# A minibinder on the β-sheet face of a GBS Bsp-like repeat

The binder covers a β-sheet face of the GBS Bsp-like repeat-containing protein from *Enterococcus cecorum*. This surface offers a cluster of aromatic side chains, a polar loop, and an edge strand whose backbone is available for pairing.

Target sequence: DQKDLKWYQAEKQSDGTWLVHMNIANHKYHRGVYTTHVYVQANDGSSKGLNLGKTNIAEVKTQLSAEIKNIDTVNGSYDVVVRGVSGSDIQHVRVPIWSTKNQSDIKWYDAVKQADGSYLVHMNIANHNYRRGIYHTHVYMYNNDHTGKAIVVNDINLPDVKTKLEAEI

Starting binder: VSRRPRDPPAGLDPRDEGDIARFRQYLREVRPDLSHEEILNIILDWIREVLDDDGDEGPYVLEFDDDDDDD

In silico complex, binder last:
């Protein structure tokens, strides 16, 4: 396993201990076994090193799922709620939505990260020339390690809304 | 809609990653105007369409790299 060497400055705690926060983001998101050494320098120029041993940072399987919510057939809108797991943190999420066979009315929505960690898109037919019919939705998750994953979400029918009020005497 | 060079070469299997890569390369050659994402979205829609016709109900997934020169 390749090991990236990084030097961390320890932070002295109120209880007299020293704390270091390691993060794989500082190691290009590499996972596997990490070896930790501690070096203490005294004011007289002497130093001592300690090998604290090995810690395994396990691989994280990427996951991507999405759910369509809040379908409004009158206004021609719906929400896409995206959840994902990434071993290199999620960089961003994009959601292409279109209705024509050749994707001519496609819009790539940029999903907005929510406080609960999900990503949200608000689709509206105003972004698709007010077309009615079957809409296709894909979700693209882009990870900080330059990998990505895409899924197909279920189609949504947004039928023509015919509102006609006829009064007969 | 008139004829378009969006259709895959004949005989490609969307379950085979090599055939997905072949279709991706084909699209790069015949549609140099398309961005990376546009090509991926055509491919993912193709995967869904073919597998739906085979009675497969998903999930339809495409994994990709933004950087093709990965070791």
């Amino acid at each position: 396993d390749q090991k990236d060497l990084k030097w961390y400055q320890a932070e002295k705690q109120s209880d007299g201990t020293w704390l270091v926060h390691m993060n794989i983001a500082n190691h290009k998101y590499h996972r596997g076994v990490y070896t930790t050494h501690v070096y203490v320098q005294a004011n007289d120029g002497s130093s001592k090193g300690l090998n604290l041993g090995k810690t395994n940072i396990a691989e994280v399987k990427t996951q991507l799922s999405a759910e369509i919510k809040n379908i409004d057939t009158v206004n021609g809108s719906y929400d896409v709620v995206v959840r994902g797991v990434s071993g290199s943190d999620i960089q961003h999420v994009r959601v292409p939505i279109w209705s024509t066979k050749n994707q001519s009315d496609i819009k790539w929505y940029d999903a907005v990260k929510q406080a609960d960690g999900s990503y949200l898109v608000h689709m509206n037919i105003a972004n698709h020339n007010y077309r009615r019919g079957i809409y296709h939705t894909h979700v693209y998750m882009y990870n900080n390690d330059h990998t990505g994953k895409a899924i197909v979400v279920n189609d949504i029918n947004l039928p023509d809304v015919k509102t006609k009020l006829e009064a007969e005497i | 809609v008139s004829r378009r060079p969006r259709d895959p070469p004949a005989g490609l299997d969307p379950r085979d990653e090599g055939d997905i890569a072949r279709f991706r390369q084909y699209l790069r050659e015949v549609r140099p105007d398309l961005s990376h994402e546009e090509i991926l979205n055509i491919i993912l829609d193709w995967i869904r369409e073919v597998l739906d016709d085979d009675g497969d109900e998903g999930p339809y997934v495409l994994e990709f790299d933004d950087d093709d020169d990965d070791d």

The structures and all effects on binding described here are computational predictions, not measurements.

The binder has 71 residues, so any higher number below belongs to the target. Its second helix lies across the sheet. Glu37 forms a salt bridge with target Arg94, Leu40 rests on Tyr140, and Asn41 nestles against Pro96, Trp98 and Trp108 while hydrogen bonding to Gln103, His138 and Tyr140. Leu44 covers target His138, Ala150, Ile151 and Val152.

Binder residues 60 to 66 pair with the target's edge strand, placing Phe64 against Tyr140, Tyr142, Gly148 and Lys149. The binder's N-terminal segment reaches the polar loop at Asn102. This design is the current lead as we begin.

## N41V/I42H/L44S/R48Y

Predicted affinity falls steeply with N41V/I42H/L44S/R48Y, and the variant cannot be placed reliably on the target. Valine cannot reproduce the side-chain hydrogen bonds of Asn41, and serine lacks the nonpolar bulk of Leu44. Either loss could matter, but four simultaneous helix mutations cannot be disentangled.

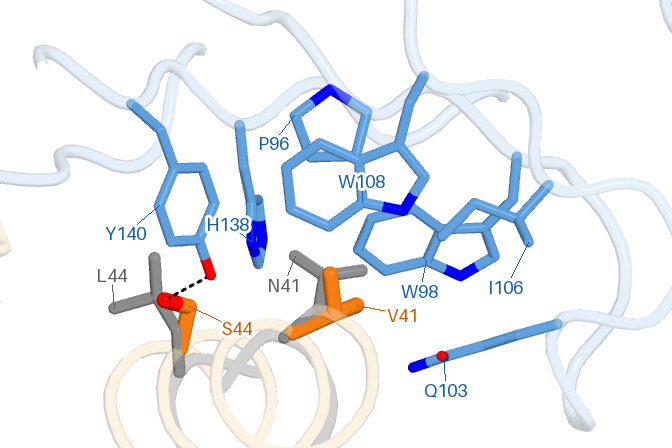
N41V and L44S near target Trp98, His138 and Tyr140, with old side chains gray, new ones orange and target residues blue. These views use one predicted model apiece and draw its polar contacts as dashes; the text follows the consensus of the predictions, so the two can differ.

## I39V/V61E/D65S

I39V/V61E/D65S is predicted to be harmless but brings no gain, so it is not kept. Glu61 adds packing against target Ile151 and a salt bridge to Lys149, while binder Glu63 loses its bridge to that lysine, so the changes may simply cancel. Position 39 stays off the interface and 65 at its fringe.

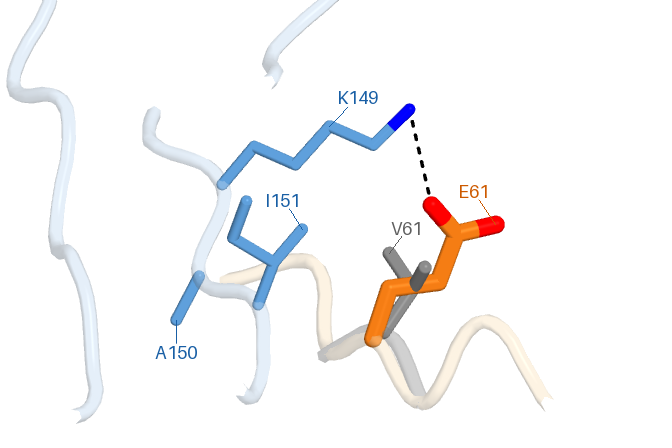
V61E beside target Lys149, Ala150 and Ile151.

## R4S/P5Y/D65K

R4S/P5Y/D65K is predicted to boost binding and becomes the current lead. Ser4 gives up the arginine's packing against target Asn102, but Tyr5 hydrogen bonds to that residue's backbone, where proline had no lasting contact. Lys65, like the aspartate, only grazes His146 and Thr147. The new bond is a plausible contributor, though it is not isolated.

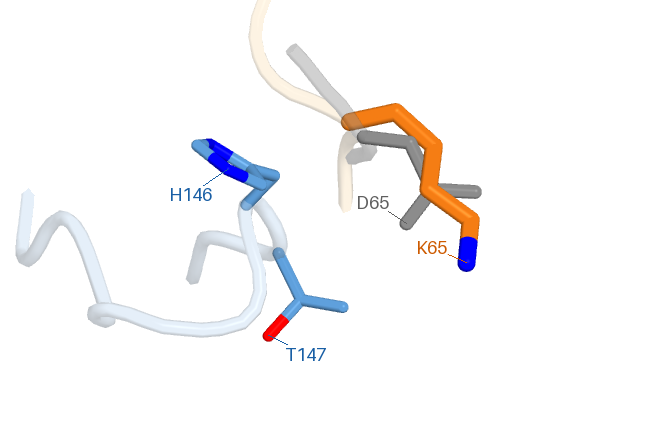
D65K alongside target His146 and Thr147.

## L40V/E63D/F64W

The predicted effect of L40V/E63D/F64W is strongly negative. Locally little seems amiss: Val40 still meets target Tyr140, Asp63 still pairs with Lys149, and Trp64 adds Ala150 to the phenylalanine's contacts. However, binder Asn41 loses its packing against Pro96 and Trp98 and a hydrogen bond to Tyr140. Resizing side chains around that tyrosine may unseat the helix.

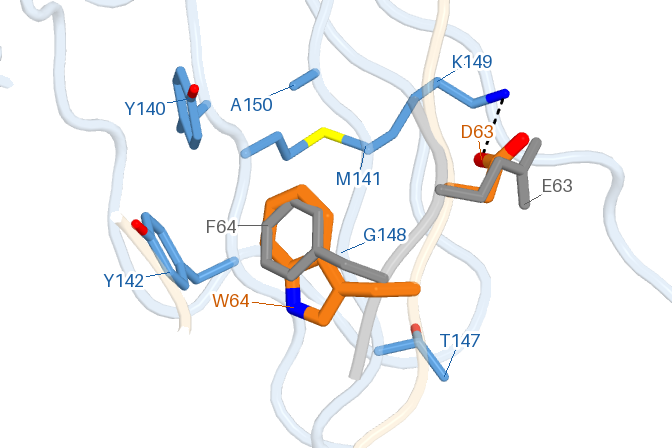
F64W and E63D with target Tyr140, Tyr142 and Lys149.

## R6T/N41Y/L44V/F64W

With R6T/N41Y/L44V/F64W, predicted affinity is much lower. Tyr41 lies against the target's tryptophans but makes none of the asparagine's hydrogen bonds, and Val44 no longer reaches Ala150, Ile151 or Val152. Trp64 and Leu40 both lose target Tyr140, while Thr6 sits clear. The central interface appears to fit less well.

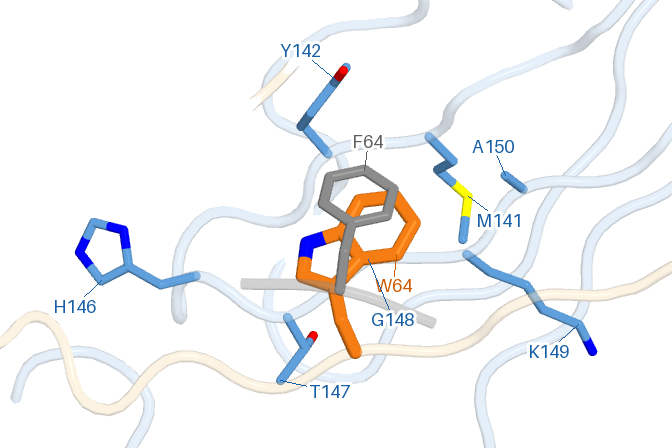
F64W against target Tyr142 and the stretch from His146 to Ala150.

## R6I/D53G/V61E/E63T

Predicted affinity rises with R6I/D53G/V61E/E63T, and these mutations join R4S/P5Y/D65K in the current lead. Glu61 takes over the salt bridge to target Lys149 and leans on Ile151, while Thr63 keeps only marginal contact. Ile6 and Gly53 make no stable contacts, yet binder Ser2 gains a backbone hydrogen bond to target Lys101, and Tyr5 now rests against Gln103. Since V61E brought no gain in its earlier combination, the relocated bridge may not be the explanation.

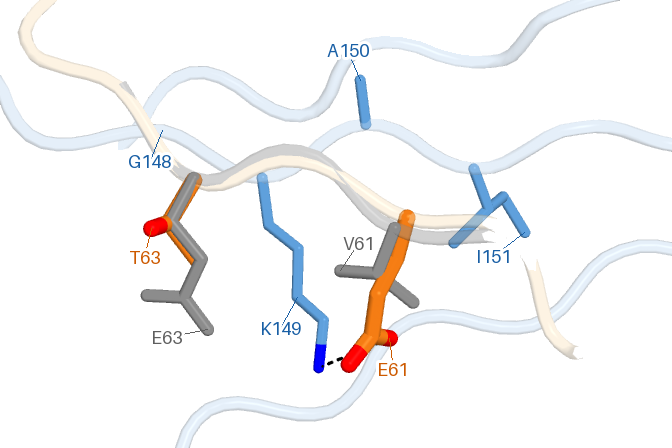
V61E and E63T along target Gly148, Lys149, Ala150 and Ile151.

## S4R/Y5R/L40A/K65D

S4R/Y5R/L40A/K65D is predicted to diminish binding greatly, and the binder docks differently. Arg5 loses the tyrosine's packing against target Asn102 and Gln103, Ala40 scarcely reaches Tyr140, and Arg4 and Asp65 find no stable partners. Loosening the loop and helix contacts together may allow the rearrangement.

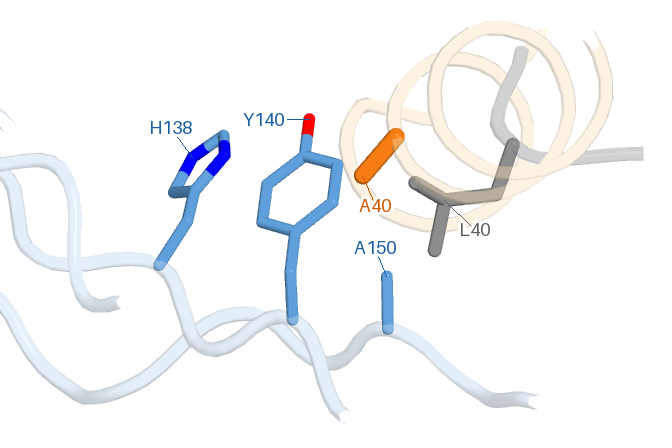
L40A near target His138, Tyr140 and Ala150, with the old binder superimposed on the new pose.

## R3T/Y5S/E37I/F64Y

R3T/Y5S/E37I/F64Y is predicted to be very harmful, leaving no trustworthy binding mode. Isoleucine cannot replace Glu37's salt bridge to target Arg94 or its hydrogen bond to Tyr142. Ser5 also removes a ring from the polar loop's surface, and Tyr64 brings a hydroxyl to a packed site. Any of these could contribute.

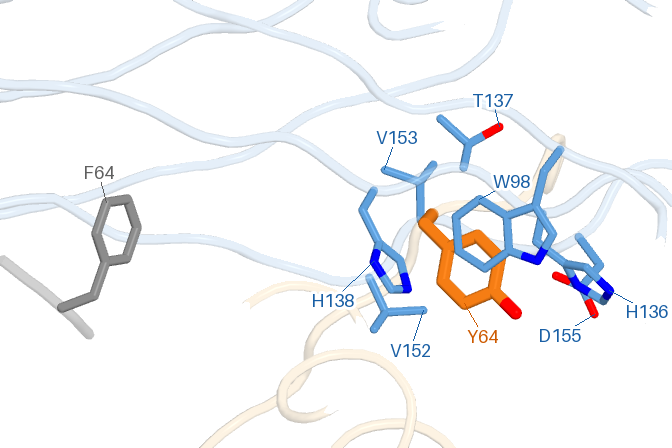
F64Y with target Trp98, His138 and Val152, the variant overlaid on the earlier design's pose.

## S2G/S4G/F64M

For S2G/S4G/F64M, predicted affinity falls sharply, and the binder's placement becomes uncertain. Methionine is hydrophobic but lacks the flat ring that Phe64 sets against target Tyr140 and Tyr142. The two glycines may also make the binder's N terminus too flexible to hold target Lys101.

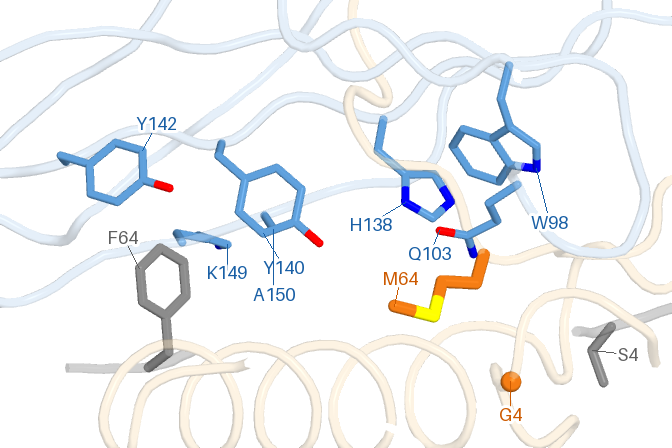
F64M and S4G with target Gln103, Tyr140 and Tyr142, the variant overlaid on the earlier design's pose.

## Y5F/E37I/L44R/D66I

Y5F/E37I/L44R/D66I has a large negative predicted effect, with no dependable complex to inspect. Ile37 again removes the partner of target Arg94, and Arg44 brings a long, charged side chain to a mostly nonpolar patch. These seem likelier causes than the peripheral mutations at 5 and 66, although none is tested alone.

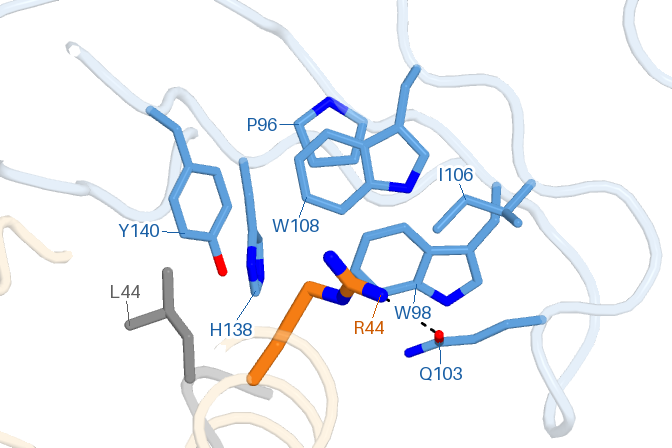
L44R with target Trp98, Trp108, His138 and Tyr140.

## Y5L/L44D/L62F

Predicted affinity is far lower for Y5L/L44D/L62F. Asp44 hydrogen bonds to target Tyr140 but abandons the leucine's packing, probably a poor trade given the cost of desolvating a carboxylate. Leu5 and Ser2 both let go of the target loop. Phe62 retains the backbone bond to Ala150 and adds packing there.

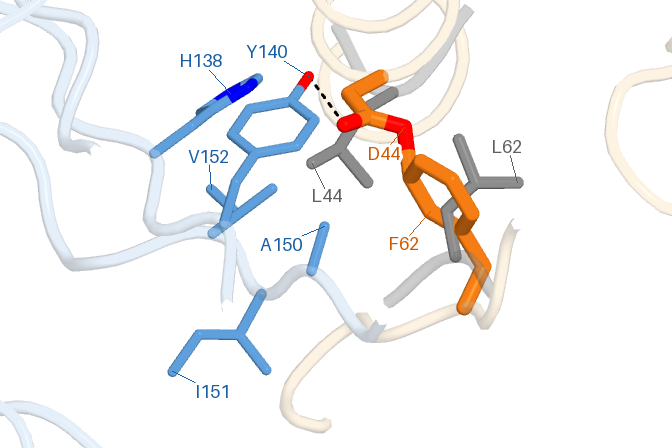
L44D and L62F near target His138, Tyr140 and Ala150.

## S4R/G55D/Y60L

S4R/G55D/Y60L is predicted to diminish binding, though less severely. Leu60 preserves both the backbone bond and the packing with target Val152, and neither Arg4 nor Asp55 engages the target. Binder Arg48 picks up His136, while Ser2 loses its bond to Lys101. That loss may matter, but the contacts give no clear explanation.

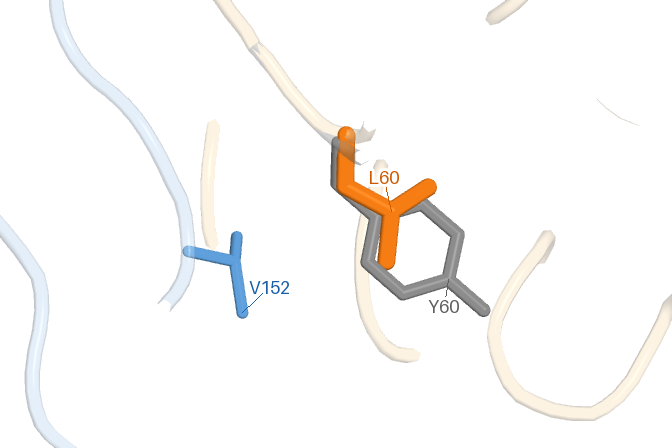
Y60L next to target Val152.

## R3T/E61G/T63N/D66L

With R3T/E61G/T63N/D66L, predicted affinity falls a long way. Thr3 and Asn63 make new hydrogen bonds to target Gln103 and Lys149, respectively, and Leu66 meets Tyr142 while keeping its backbone bond to His146. But Gly61 forfeits the Lys149 salt bridge, and Asn41 slips off Pro96. Glycine is also a poor strand former and may weaken the pairing.

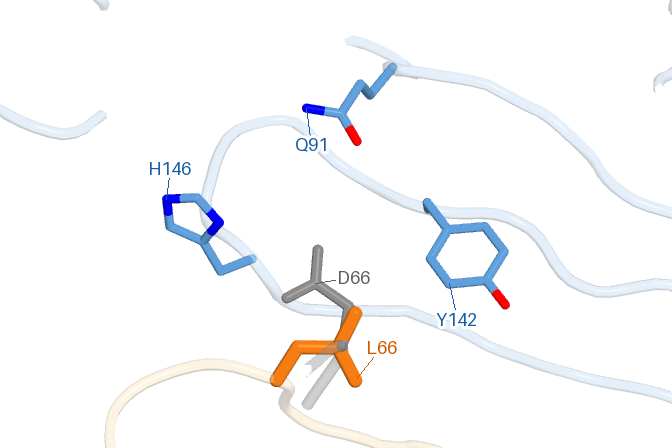
D66L among target Gln91, Tyr142 and His146.

## R48F/E61D/L62F/D66E

The predicted effect of R48F/E61D/L62F/D66E is heavily negative. The binder strand slides by two residues: Phe62 occupies the former Phe64 site and pairs with target Gly148, while Tyr60 pairs with Ala150. Phe48, Asp61 and Glu66 still reach Val152, Lys149 and His146, respectively, but Leu44 loses Ala150 and Ile151. A second phenylalanine may compete for the aromatic site, although L62F did not shift the register in its earlier combination.

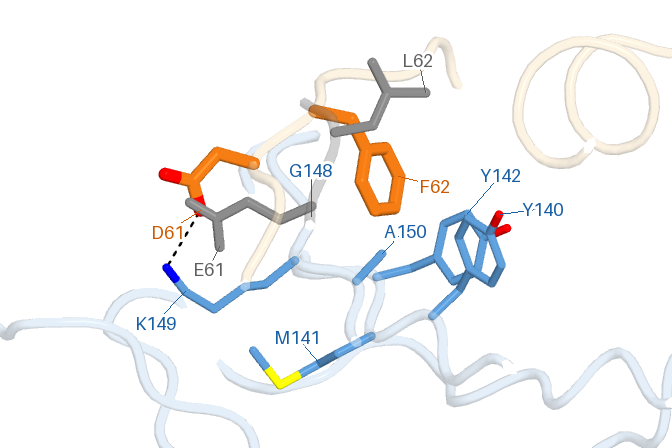
L62F and E61D with target Tyr140, Tyr142 and Lys149, the old binder superimposed on the new pose.

## L44P/E61N/F64E

L44P/E61N/F64E is predicted to be severely harmful, and no well-defined complex emerges. Proline probably disrupts the binder helix, Glu64 puts a charge where a ring met the target's tyrosines, and neutral Asn61 cannot form a salt bridge with Lys149.

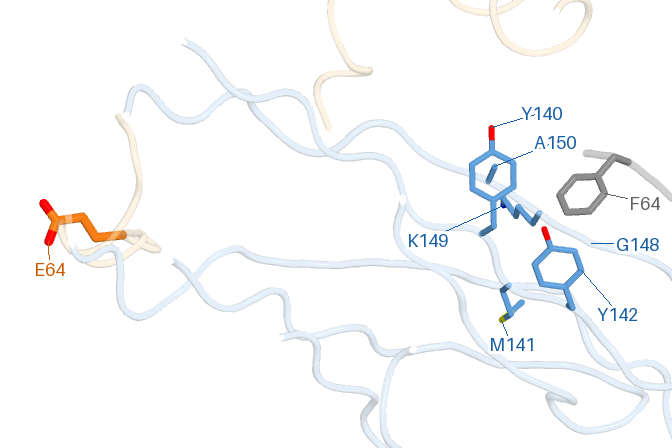
F64E near target Tyr140, Tyr142 and Gly148, the variant overlaid on the earlier design's pose.

## V1I/R3M/L40P/L62V

Much lower predicted affinity follows V1I/R3M/L40P/L62V, again without a reliable placement. Pro40 is the natural suspect, since it removes a helical backbone hydrogen bond just beside Asn41, along with the leucine that rests on target Tyr140. In the current lead, positions 1 and 3 only skim Lys101, and 62 binds through its backbone.

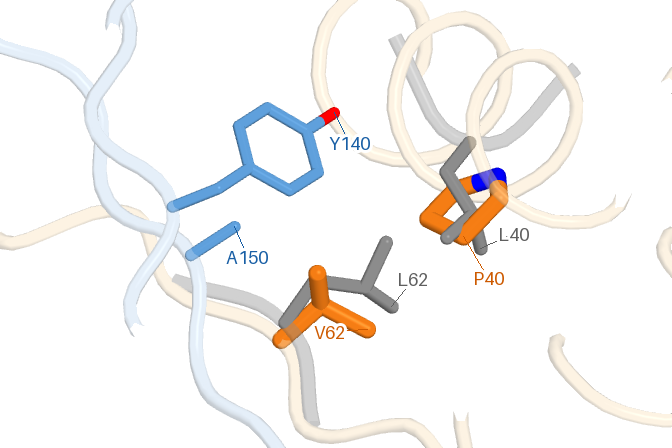
L62V and L40P with target Tyr140 and Ala150.

## L44S/L62F/K65D

L44S/L62F/K65D is predicted to diminish binding drastically, leaving the docking unresolved. Small, polar serine is unlikely to cover the target patch around Ala150 and Val152 as leucine does. Phe62 and the charge reversal at the rim, near target His146, may share the responsibility.

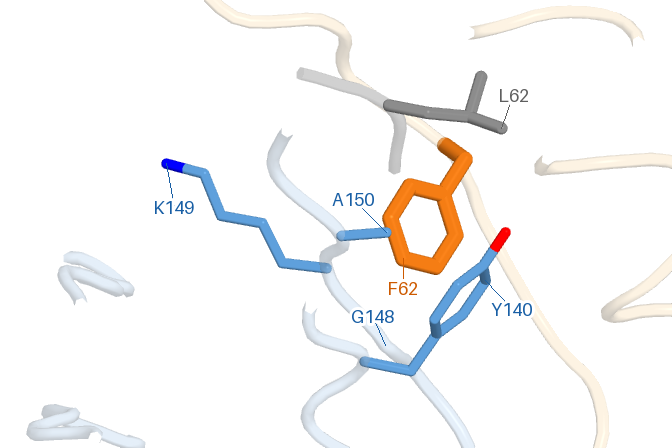
L62F near target Tyr140, Lys149 and Ala150, the variant overlaid on the earlier design's pose.

## L44A/D45T/R48Y/L62A

Predicted affinity falls heavily for L44A/D45T/R48Y/L62A, and the binder finds no convincing position. The alanines keep nonpolar character but remove bulk, suggesting that size matters too. The other mutations alter the residues lying against target Trp98 and Val152, so the cause remains open.

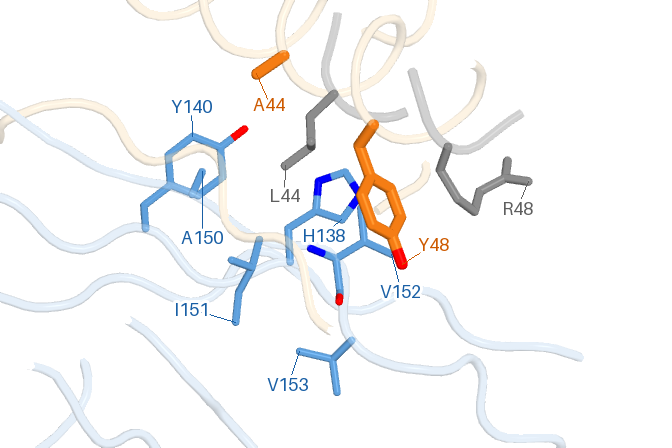
L44A and R48Y with target His138, Ala150 and Val152, the variant overlaid on the earlier design's pose.

## R3N/L44S/D45S/K65T

R3N/L44S/D45S/K65T has a strongly negative predicted effect. Ser44 exchanges the leucine's packing for a hydrogen bond to target Tyr140, Ser45 only brushes Trp98, and Asn3 and Thr65 remain marginal. Binder Ser2, Tyr5 and Asn41 also lose contacts. Arg48 gains a hydrogen bond to target His136 and a salt bridge to Asp155, but polar gains at the rim apparently cannot compensate.

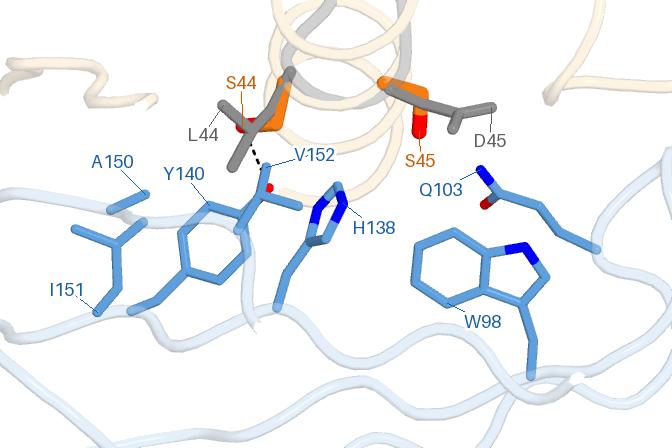
L44S and D45S beside target Trp98, His138 and Tyr140.

## The resulting binder: R4S/P5Y/R6I/D53G/V61E/E63T/D65K

The best design combines R4S/P5Y/D65K with R6I/D53G/V61E/E63T. Its predicted affinity is far higher than that of the starting binder, and its interface is modelled with confidence.

Final sequence: VSRSYIDPPAGLDPRDEGDIARFRQYLREVRPDLSHEEILNIILDWIREVLDGDGDEGPYELTFKDDDDDD

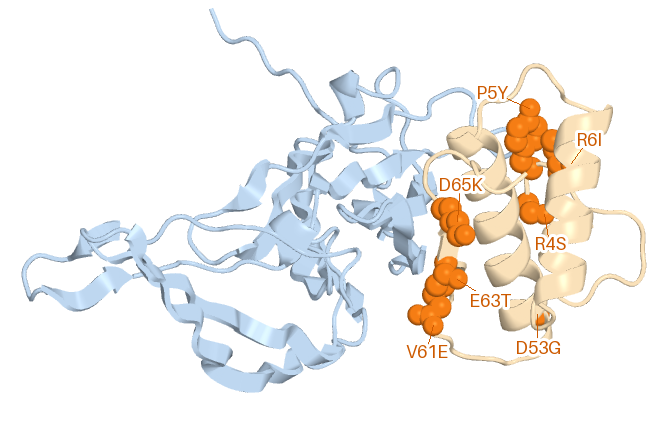
The final complex, with the target pale blue, the binder pale orange and side chains that differ from the start as orange spheres.

## What this target wants from a binder

The predictions favor a helix across the aromatic face and a strand paired with the sheet edge. Because the mutations come in groups, preferences at single positions are inferences.

On the binder helix, they favor an acidic Glu37 for target Arg94 and Tyr142, and a compact hydrogen-bonding amide, Asn41, for Gln103, His138 and Tyr140. Leucine suits position 40, over Tyr140, and position 44, over His138 and Ala150 to Val152. Every variant altering one of these positions has much lower predicted affinity.

Along the edge, they favor backbone pairing of binder residues 60, 62, 64 and 66 with target Val152, Ala150, Gly148 and His146, respectively. Phenylalanine suits position 64, where no variant bearing tryptophan, tyrosine, methionine or glutamate holds up. A glutamate at 61 or 63 supplies a partner for target Lys149. The modelled gains come with changes outside this core, including an N terminus whose Ser2 and Tyr5 engage the target loop from Lys101 to Gln103.

The predictions argue against proline in the helix, glycine in the strand, small or charged residues at 44, and a second phenylalanine at 62. They also disfavor adding contacts at the rim at the expense of the fit around Asn41, Leu44 and Phe64.